# Fitting a minibinder to a DUF2293 protein

A phenylalanine sits on one helix of the target, a DUF2293 domain-containing protein from Alphaproteobacteria, in a site that mixes aromatic, aliphatic and charged side chains. Facing it is a helical minibinder of 92 residues.

Target sequence: MNRRETVEDQLRRLAPAIPRFDLGAVADHALASRGLQTASPDKAAWLSLVAYVRHVYTGYEDLLADGYGAEAARHFCRDQINGVLAGWGCRRTVGESEDDEQNAGQRP

Starting binder: MELSEEEKREIVKKIRKELLEAAKELLENNAPKSEVLKAMKKFVYQFRVVGDDSELSRAFAKAFMKAATEDYDDDEVRELLKELIEFLEKNQ

Co-folded model of the target and the binder:
Amino acid sequence: MNRRETVEDQLRRLAPAIPRFDLGAVADHALASRGLQTASPDKAAWLSLVAYVRHVYTGYEDLLADGYGAEAARHFCRDQINGVLAGWGCRRTVGESEDDEQNAGQRP
Amino acid sequence: MELSEEEKREIVKKIRKELLEAAKELLENNAPKSEVLKAMKKFVYQFRVVGDDSELSRAFAKAFMKAATEDYDDDEVRELLKELIEFLEKNQ
């Protein structure tokens, strides 16, 4: 199957309850992003999902507009990202890999 | 009560009008990238909440993500606003 269908299948596995609008938008980003076009579909799906939630579902852009640095803004938004992902049924989280050996086989 | 298809279309029409006006204002004021993205995020949120899956809403969300995740310069942001204005005027 084509790359879009593969990415969408991965997104449905990662986030079974993701709304249709968000699924399409994440897939669009995964296919259009220059940094993600050559990544494996698994990696492209995950990285696109996280970036999408960060930019759309958190105050990340507001923090940048208010003058916060990108690293600080990402830190402040981590729990919000994980909350959205959990609400979509995603068991994978951002920023907890070292302390959670249960996810050792699933790297961001 | 859930929104009818007619009510949804009226809300989308209002969102598109507001987006066009905001894009023109941002362009006229030479708004920095951070302000443009903040404004675009607001409209992505509005399209998402109303549940609009039109070509415009998807293309807009795609453009926002591209601008937000890539290292756009001032010229690229200005060009994005011009393209958005053209698209909105052409499809209205």

All structures and outcomes here come from computed models of the interface, not from measurement. Each variant mutates the template, meaning the best binder so far, and is compared with it. Mutations carry forward only when a variant becomes the new template.

## 1. Leu37His + Ser57Ala + Arg58Ala

Is Leu37His + Ser57Ala + Arg58Ala worth pursuing? No, it is predicted to bind far worse. In the template, Leu37 rests against target Glu61, while Ser57 and Arg58 only graze target Phe21 and Asp28, respectively. The variant cannot be placed reliably on the target. Losing the leucine's packing may matter, but no mutation can be singled out.

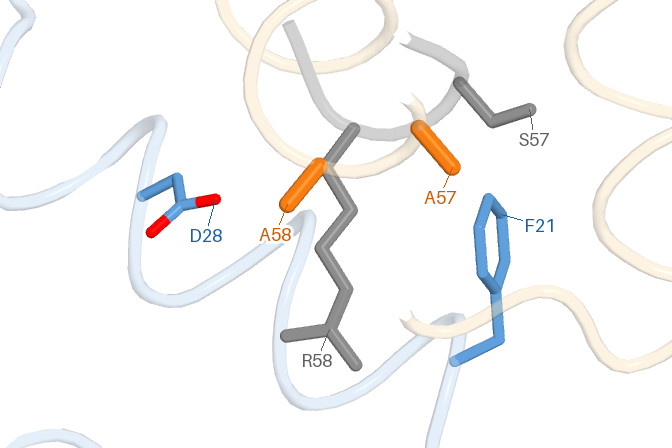
Arg58Ala and Ser57Ala near target Phe21 and Asp28, with old side chains gray, new ones orange and target residues blue. Only one of the repeated predictions is pictured each time, with dashes for its possible hydrogen bonds; the description keeps to bonds found in a majority of the models.

## 2. Lys41Arg + Arg48Lys + Asp75Glu

Up, down or flat: where does Lys41Arg + Arg48Lys + Asp75Glu take predicted binding? Flat. Arg41 keeps the lysine's salt bridge to target Asp62 and hydrogen bond to the Thr58 backbone, adding a bond to the Val56 backbone but losing contact with Glu61. Lys48 preserves the contacts with target Phe21 and Tyr57 and also meets Asp22. Position 75 lies outside the interface. All three mutations conserve charge, which may explain the even result.

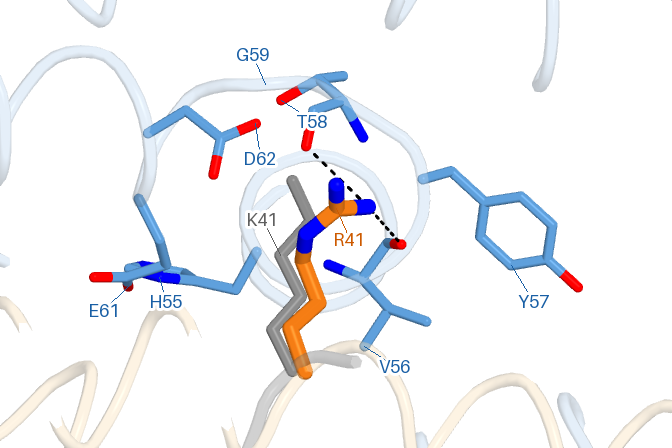
Lys41Arg beside target Val56, Thr58, Glu61 and Asp62.

## 3. Arg48Trp

Is Arg48Trp an upgrade or a downgrade for predicted binding? A large downgrade. Arg48, on the binder's second helix, lies against target Phe21 and Tyr57 and hydrogen bonds to the tyrosine. With tryptophan, no dependable binding arrangement emerges. A broad, rigid ring probably cannot fit where a flexible chain does, even among aromatic neighbors.

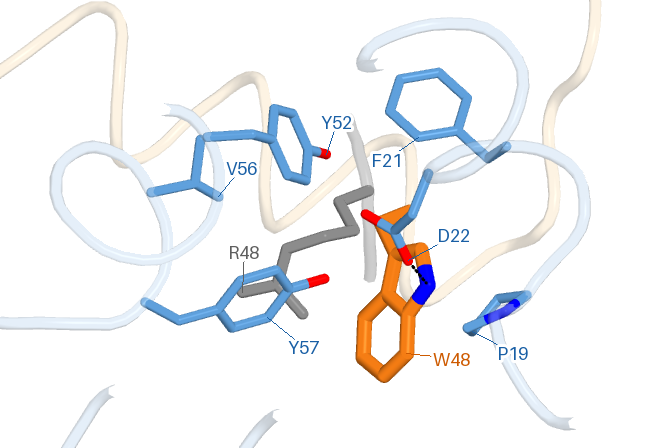
Arg48Trp near target Phe21, Asp22 and Tyr57.

## 4. Arg48Asn

If Arg48Asn is made, does binding suffer? No, it is predicted to hold steady. Asparagine still touches target Phe21 and hydrogen bonds to Tyr57, and it adds a bond to Asp22. Binder Tyr45 takes over the packing against target Tyr57. Position 48 apparently needs neither length nor positive charge.

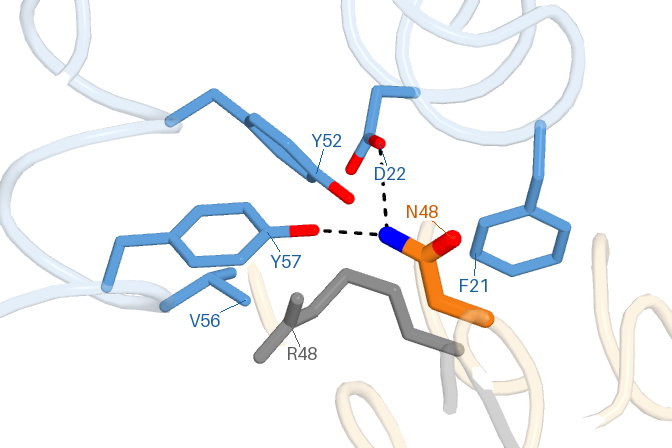
Arg48Asn with target Phe21, Asp22 and Tyr57.

## 5. Arg48Phe + Asp53Gln + Phe64Ser

Would you expect Arg48Phe + Asp53Gln + Phe64Ser to loosen the binder's hold? Yes, the modelled hold loosens greatly. In the template, Phe64 covers target His55, Val56 and Glu61, and loop residue Asp53 brushes target Arg20. The variant's placement is too uncertain to show contacts. Crowding target Phe21 with a ring at 48 and removing the ring at 64 are both plausible causes.

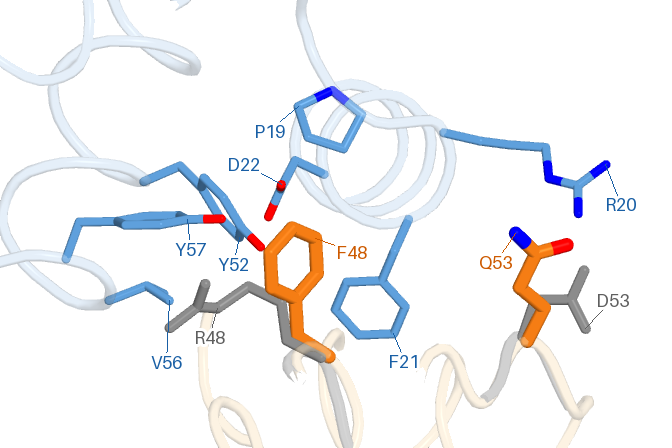
Arg48Phe and Asp53Gln, laid onto the template's pose, near target Arg20, Phe21 and Tyr57.

## 6. Arg48Phe + Arg58Asn + Glu70Pro

Does Arg48Phe + Arg58Asn + Glu70Pro deserve pursuing? No, predicted binding is far weaker. Again there is no trustworthy complex to inspect. Proline cannot replace the salt bridge from binder Glu70 to target Arg34, whereas Arg58 has little contact to lose. Every variant with an aromatic at 48 fares badly, although only the tryptophan is tested alone.

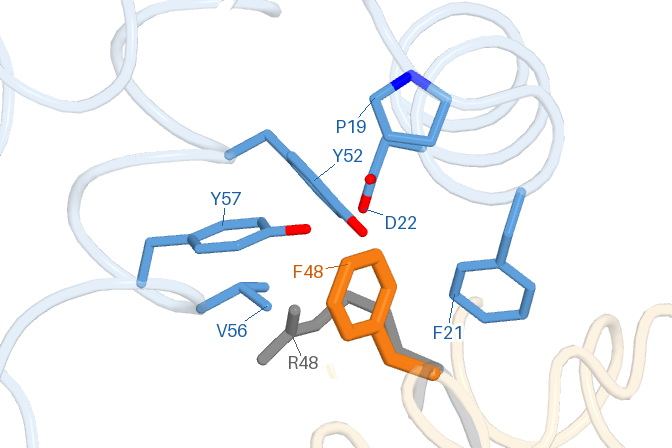
Arg48Phe, laid onto the template's pose, near target Phe21, Asp22 and Tyr57.

## 7. Tyr45Leu

Does Tyr45Leu send predicted binding up, down or nowhere? Up, by a wide margin. Tyr45, on the second helix, has no lasting contact with the target, whereas leucine settles against target Val56 and Tyr57. Nearby, binder Val44 gains target Phe21, and binder Arg48 trades packing against target Tyr57 for Pro19. The smaller, branched side chain seems to fit a hydrophobic patch that tyrosine uses poorly. This variant becomes the template.

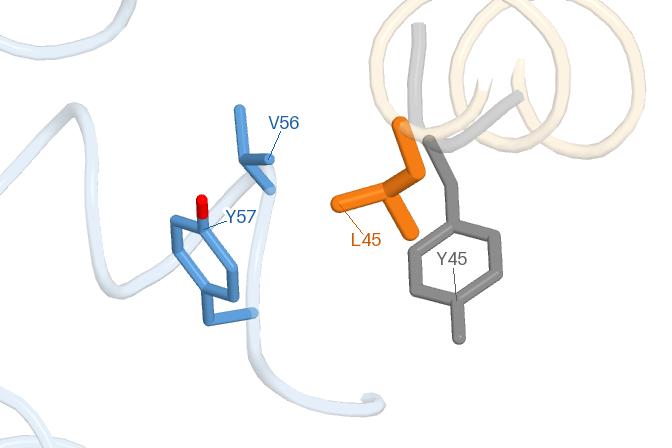
Tyr45Leu beside target Val56 and Tyr57.

## 8. Lys41Arg + Gln46Ala + Ala61Val

Is Lys41Arg + Gln46Ala + Ala61Val an upgrade or a downgrade? An upgrade in predicted binding. In this template Lys41 bonds only to the backbone of target Thr58. Arginine, with more hydrogen bond donors, also bonds to the backbone of target Val56 and leans on that residue. On the third helix, Val61 presses against target Phe21, which alanine hardly reaches. Position 46 makes no steady contact. Binder Leu37 regains target Glu61, while binder Val44 loses target Phe21.

The arginine and valine are both plausible contributors, but neither is isolated. All three mutations enter the template.

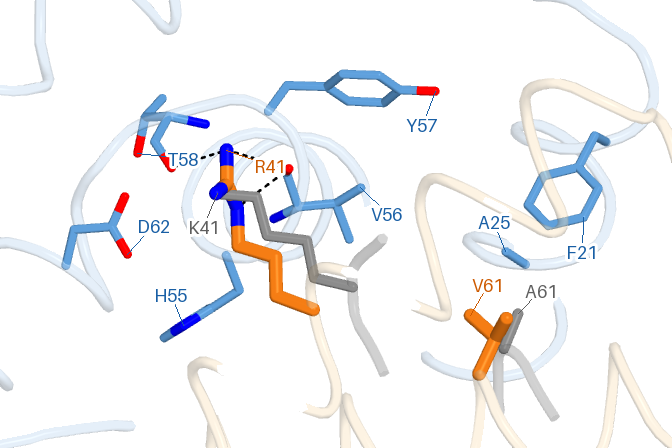
Lys41Arg and Ala61Val with target Phe21, Val56 and Thr58.

## 9. Arg41Glu + Ala68Gly

With Arg41Glu + Ala68Gly, does binding suffer? Yes, severely, by prediction. Glutamate loses both hydrogen bonds to the target backbone and brings a negative charge close to target Asp62. Gly68 only skims target His55, where alanine makes firm contact. Binder Leu45 also loses target Tyr57, and binder Phe64 loses target Val56. Charge repulsion and a helix-weakening glycine could each contribute.

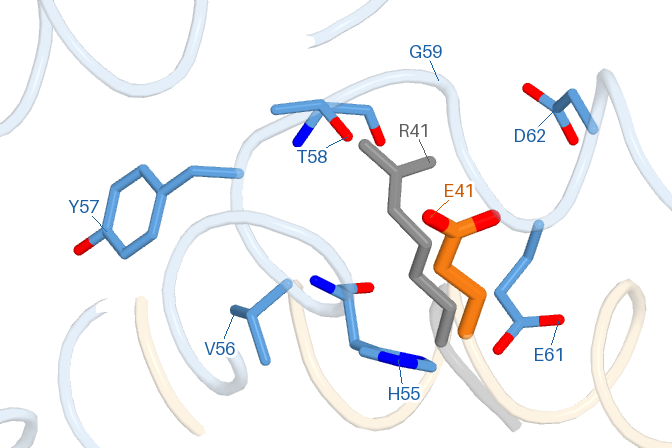
Arg41Glu near target Val56, Thr58, Glu61 and Asp62.

## 10. Leu37Met + Phe64Ile + Glu70Leu

Should Leu37Met + Phe64Ile + Glu70Leu loosen the hold? Yes, the computed hold is much looser. Methionine keeps the contact with target Glu61, but Ile64 no longer reaches target His55 and Val56, and Leu70 loses a backbone hydrogen bond to target Arg107. Binder Arg41 also drops its bond to target Val56. As in variant 5, losing the ring at 64 is a likely but unproven cause.

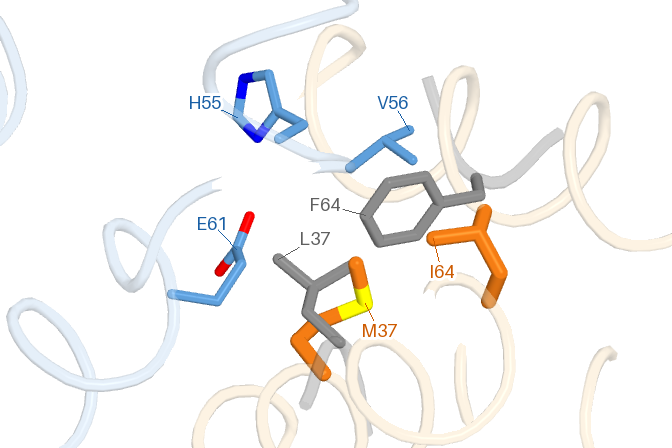
Phe64Ile and Leu37Met with target His55, Val56 and Glu61.

## 11. Phe47Tyr + Ala68Tyr

Is Phe47Tyr + Ala68Tyr worth taking further? No, it is predicted to bind far worse. Tyr47 still meets target Phe21, and Tyr68 keeps target His55 while adding Glu61, which binder Leu37 loses. These contacts do not explain so large a drop, though tyrosine may be too bulky for the alanine's space.

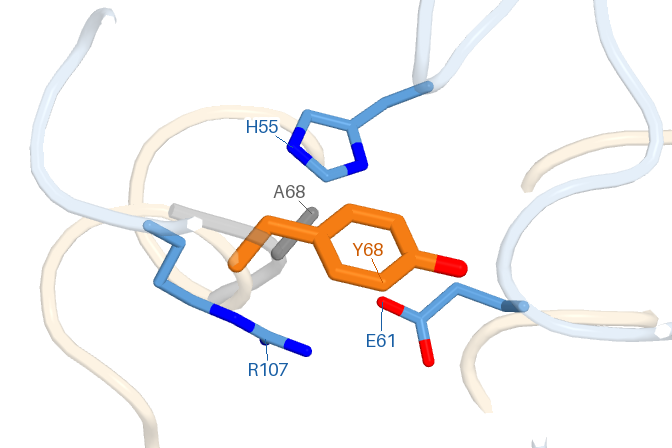
Ala68Tyr near target His55, Glu61 and Arg107.

## 12. Arg48Ala + Lys62Val

Up, down or flat: how does Arg48Ala + Lys62Val affect predicted binding? Up. Alanine gives up a salt bridge to target Asp22 and a hydrogen bond to Tyr57, keeping only the contact with Phe21. Val62 stays against target Asp28 but leaves Ala32. Elsewhere, binder Lys38 gains target Asp62 and Ala65.

Polar bonds must repay the cost of shedding water and immobilizing a long side chain, and those of Arg48 may not. Either mutation could be responsible, and both join the template.

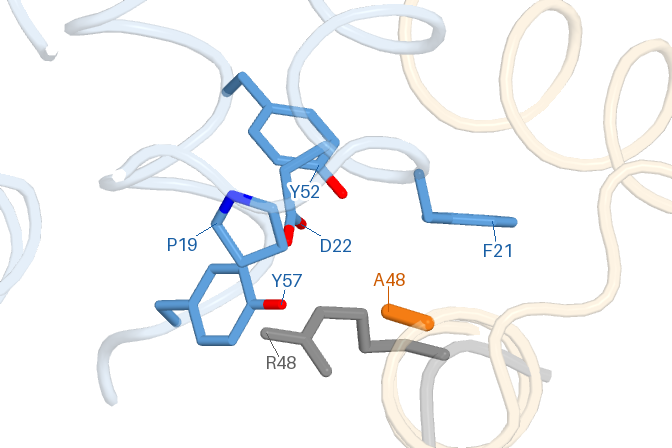
Arg48Ala beside target Phe21, Asp22 and Tyr57.

## 13. Ile11Ala + Ser57Ala

Is Ile11Ala + Ser57Ala an upgrade or a downgrade? Neither, as predicted binding moves sideways. Position 11, on the first helix, does not engage the target with either side chain, and Ala57 loses only a glancing touch on target Phe21.

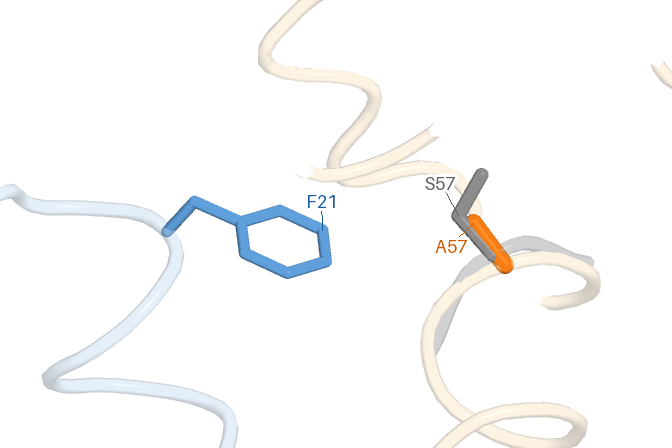
Ser57Ala near target Phe21.

## 14. Val44Ile + Phe64Tyr + Gln92Leu

Would binding suffer under Val44Ile + Phe64Tyr + Gln92Leu? No, it is expected to stay level. Ile44 keeps target Val56 and extends to Phe21. Tyr64 retains the ring's contacts and hydrogen bonds to the backbone of target His55, while position 92 stays clear of the interface. However, binder Ser34 and Lys38 lose their packing around target Asp62 and Ala65, perhaps offsetting the gains.

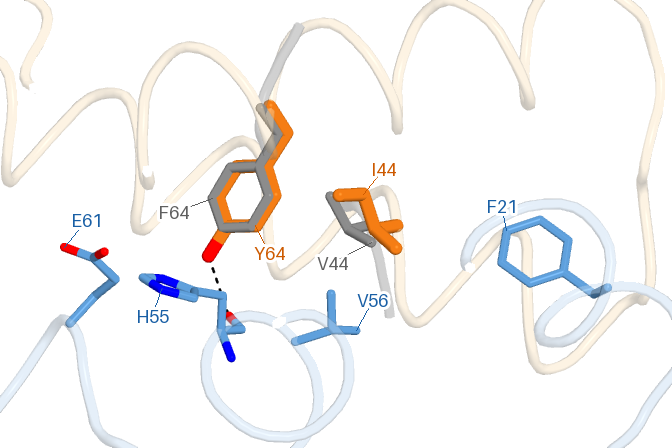
Phe64Tyr and Val44Ile with target Phe21, His55 and Val56.

## 15. Phe64Tyr

Would you expect Phe64Tyr alone to loosen the hold? No, the modelled hold is about the same. The bond to the backbone of target His55 appears again, but the ring leaves target Val56, and binder Leu37 and Lys38 lose contacts. Set beside the serine and isoleucine variants, this suggests that the ring matters and the hydroxyl adds little.

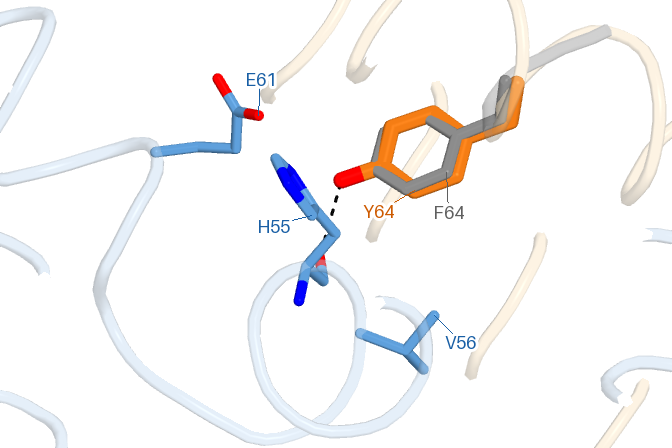
Phe64Tyr beside target His55, Val56 and Glu61.

## 16. Leu45Met + Lys66Arg + Glu70Asp

Is Leu45Met + Lys66Arg + Glu70Asp one to pursue? No, predicted binding is weaker. Met45 merely brushes target Val56 and loses Tyr57. Arg66 still touches target Ala32 but puts its positive charge near Arg34. Asp70 forms a salt bridge with that same target arginine, replacing a bond to its backbone. Poorer packing at 45, repulsion at 66, or both may outweigh the new bridge.

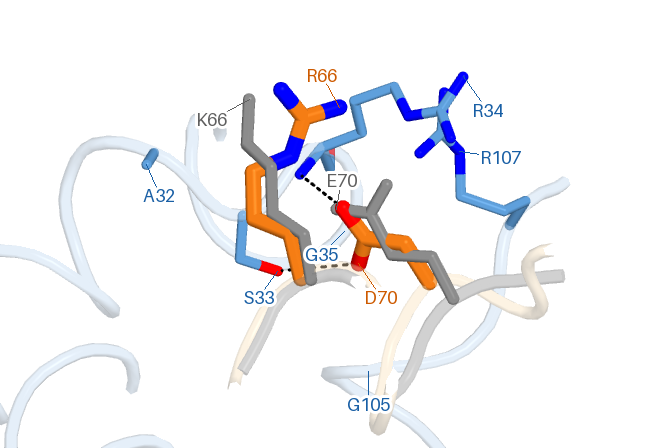
Glu70Asp and Lys66Arg near target Ala32 and Arg34.

## 17. Val44Ile + Asp71Gly

Is predicted binding up, down or flat with Val44Ile + Asp71Gly? Flat. Ile44 again adds target Phe21, and binder Val61 gains target Tyr52, while loop position 71 has no stable contact. As in variant 14, binder Ser34 and Lys38 lose their packing, so contact seems to shift rather than grow.

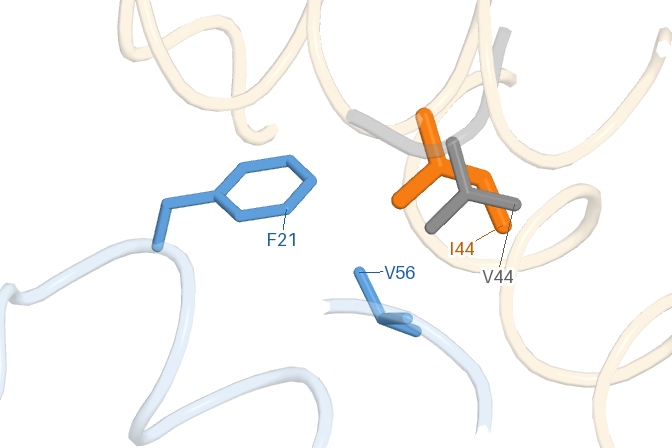
Val44Ile with target Phe21 and Val56.

## 18. Glu5Pro

Does Glu5Pro count as an upgrade or a downgrade? Neither, with predicted binding essentially unchanged. Position 5 lies early in the binder's first helix, and neither side chain engages the target.

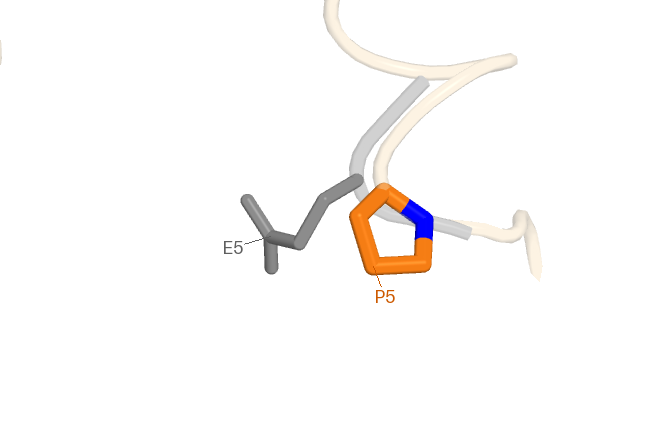
Glu5Pro, with no target residue close enough to draw.

## What this target wants from a binder

The best design is variant 12, which carries Lys41Arg + Tyr45Leu + Gln46Ala + Arg48Ala + Ala61Val + Lys62Val. Its interface is modelled with confidence, and it is predicted to bind far better than the starting binder.

Final binder: MELSEEEKREIVKKIRKELLEAAKELLENNAPKSEVLKAMRKFVLAFAVVGDDSELSRAFVVAFMKAATEDYDDDEVRELLKELIEFLEKNQ

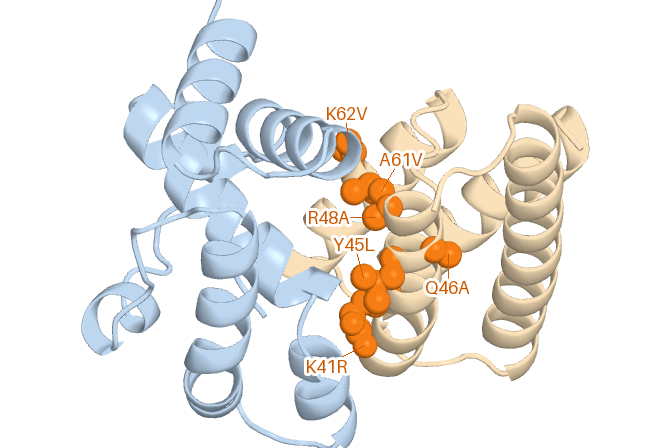
The final complex, with the target pale blue, the binder pale orange and side chains that differ from the start as orange spheres.

The predictions favor close hydrophobic packing from the binder's second and third helices. Leucine at 45, against target Val56 and Tyr57, is the only improvement traced to a single mutation. Around target His55, they favor phenylalanine or tyrosine at binder position 64 and alanine at 68, alongside binder Met65 and Thr69, which are never varied. Binder Phe47, Ala48 and Val61 gather around target Phe21.

Among polar contacts, the preferred design uses arginine at 41 to bond with the backbone of target Val56 and Thr58 and pair with Asp62. In the binder's loops, Asp53 pairs with target Arg20, and Glu70 bonds to the backbone of target Arg34.

The predictions argue most clearly against a bulky aromatic at binder position 48. On the weaker evidence of combined mutations, they also disfavor negative charge at 41, methionine at 45, loss of the ring at 64, and glycine or tyrosine at 68. An extra hydrogen bond or salt bridge does not guarantee better predicted binding here, and a side chain's fit appears to count for more.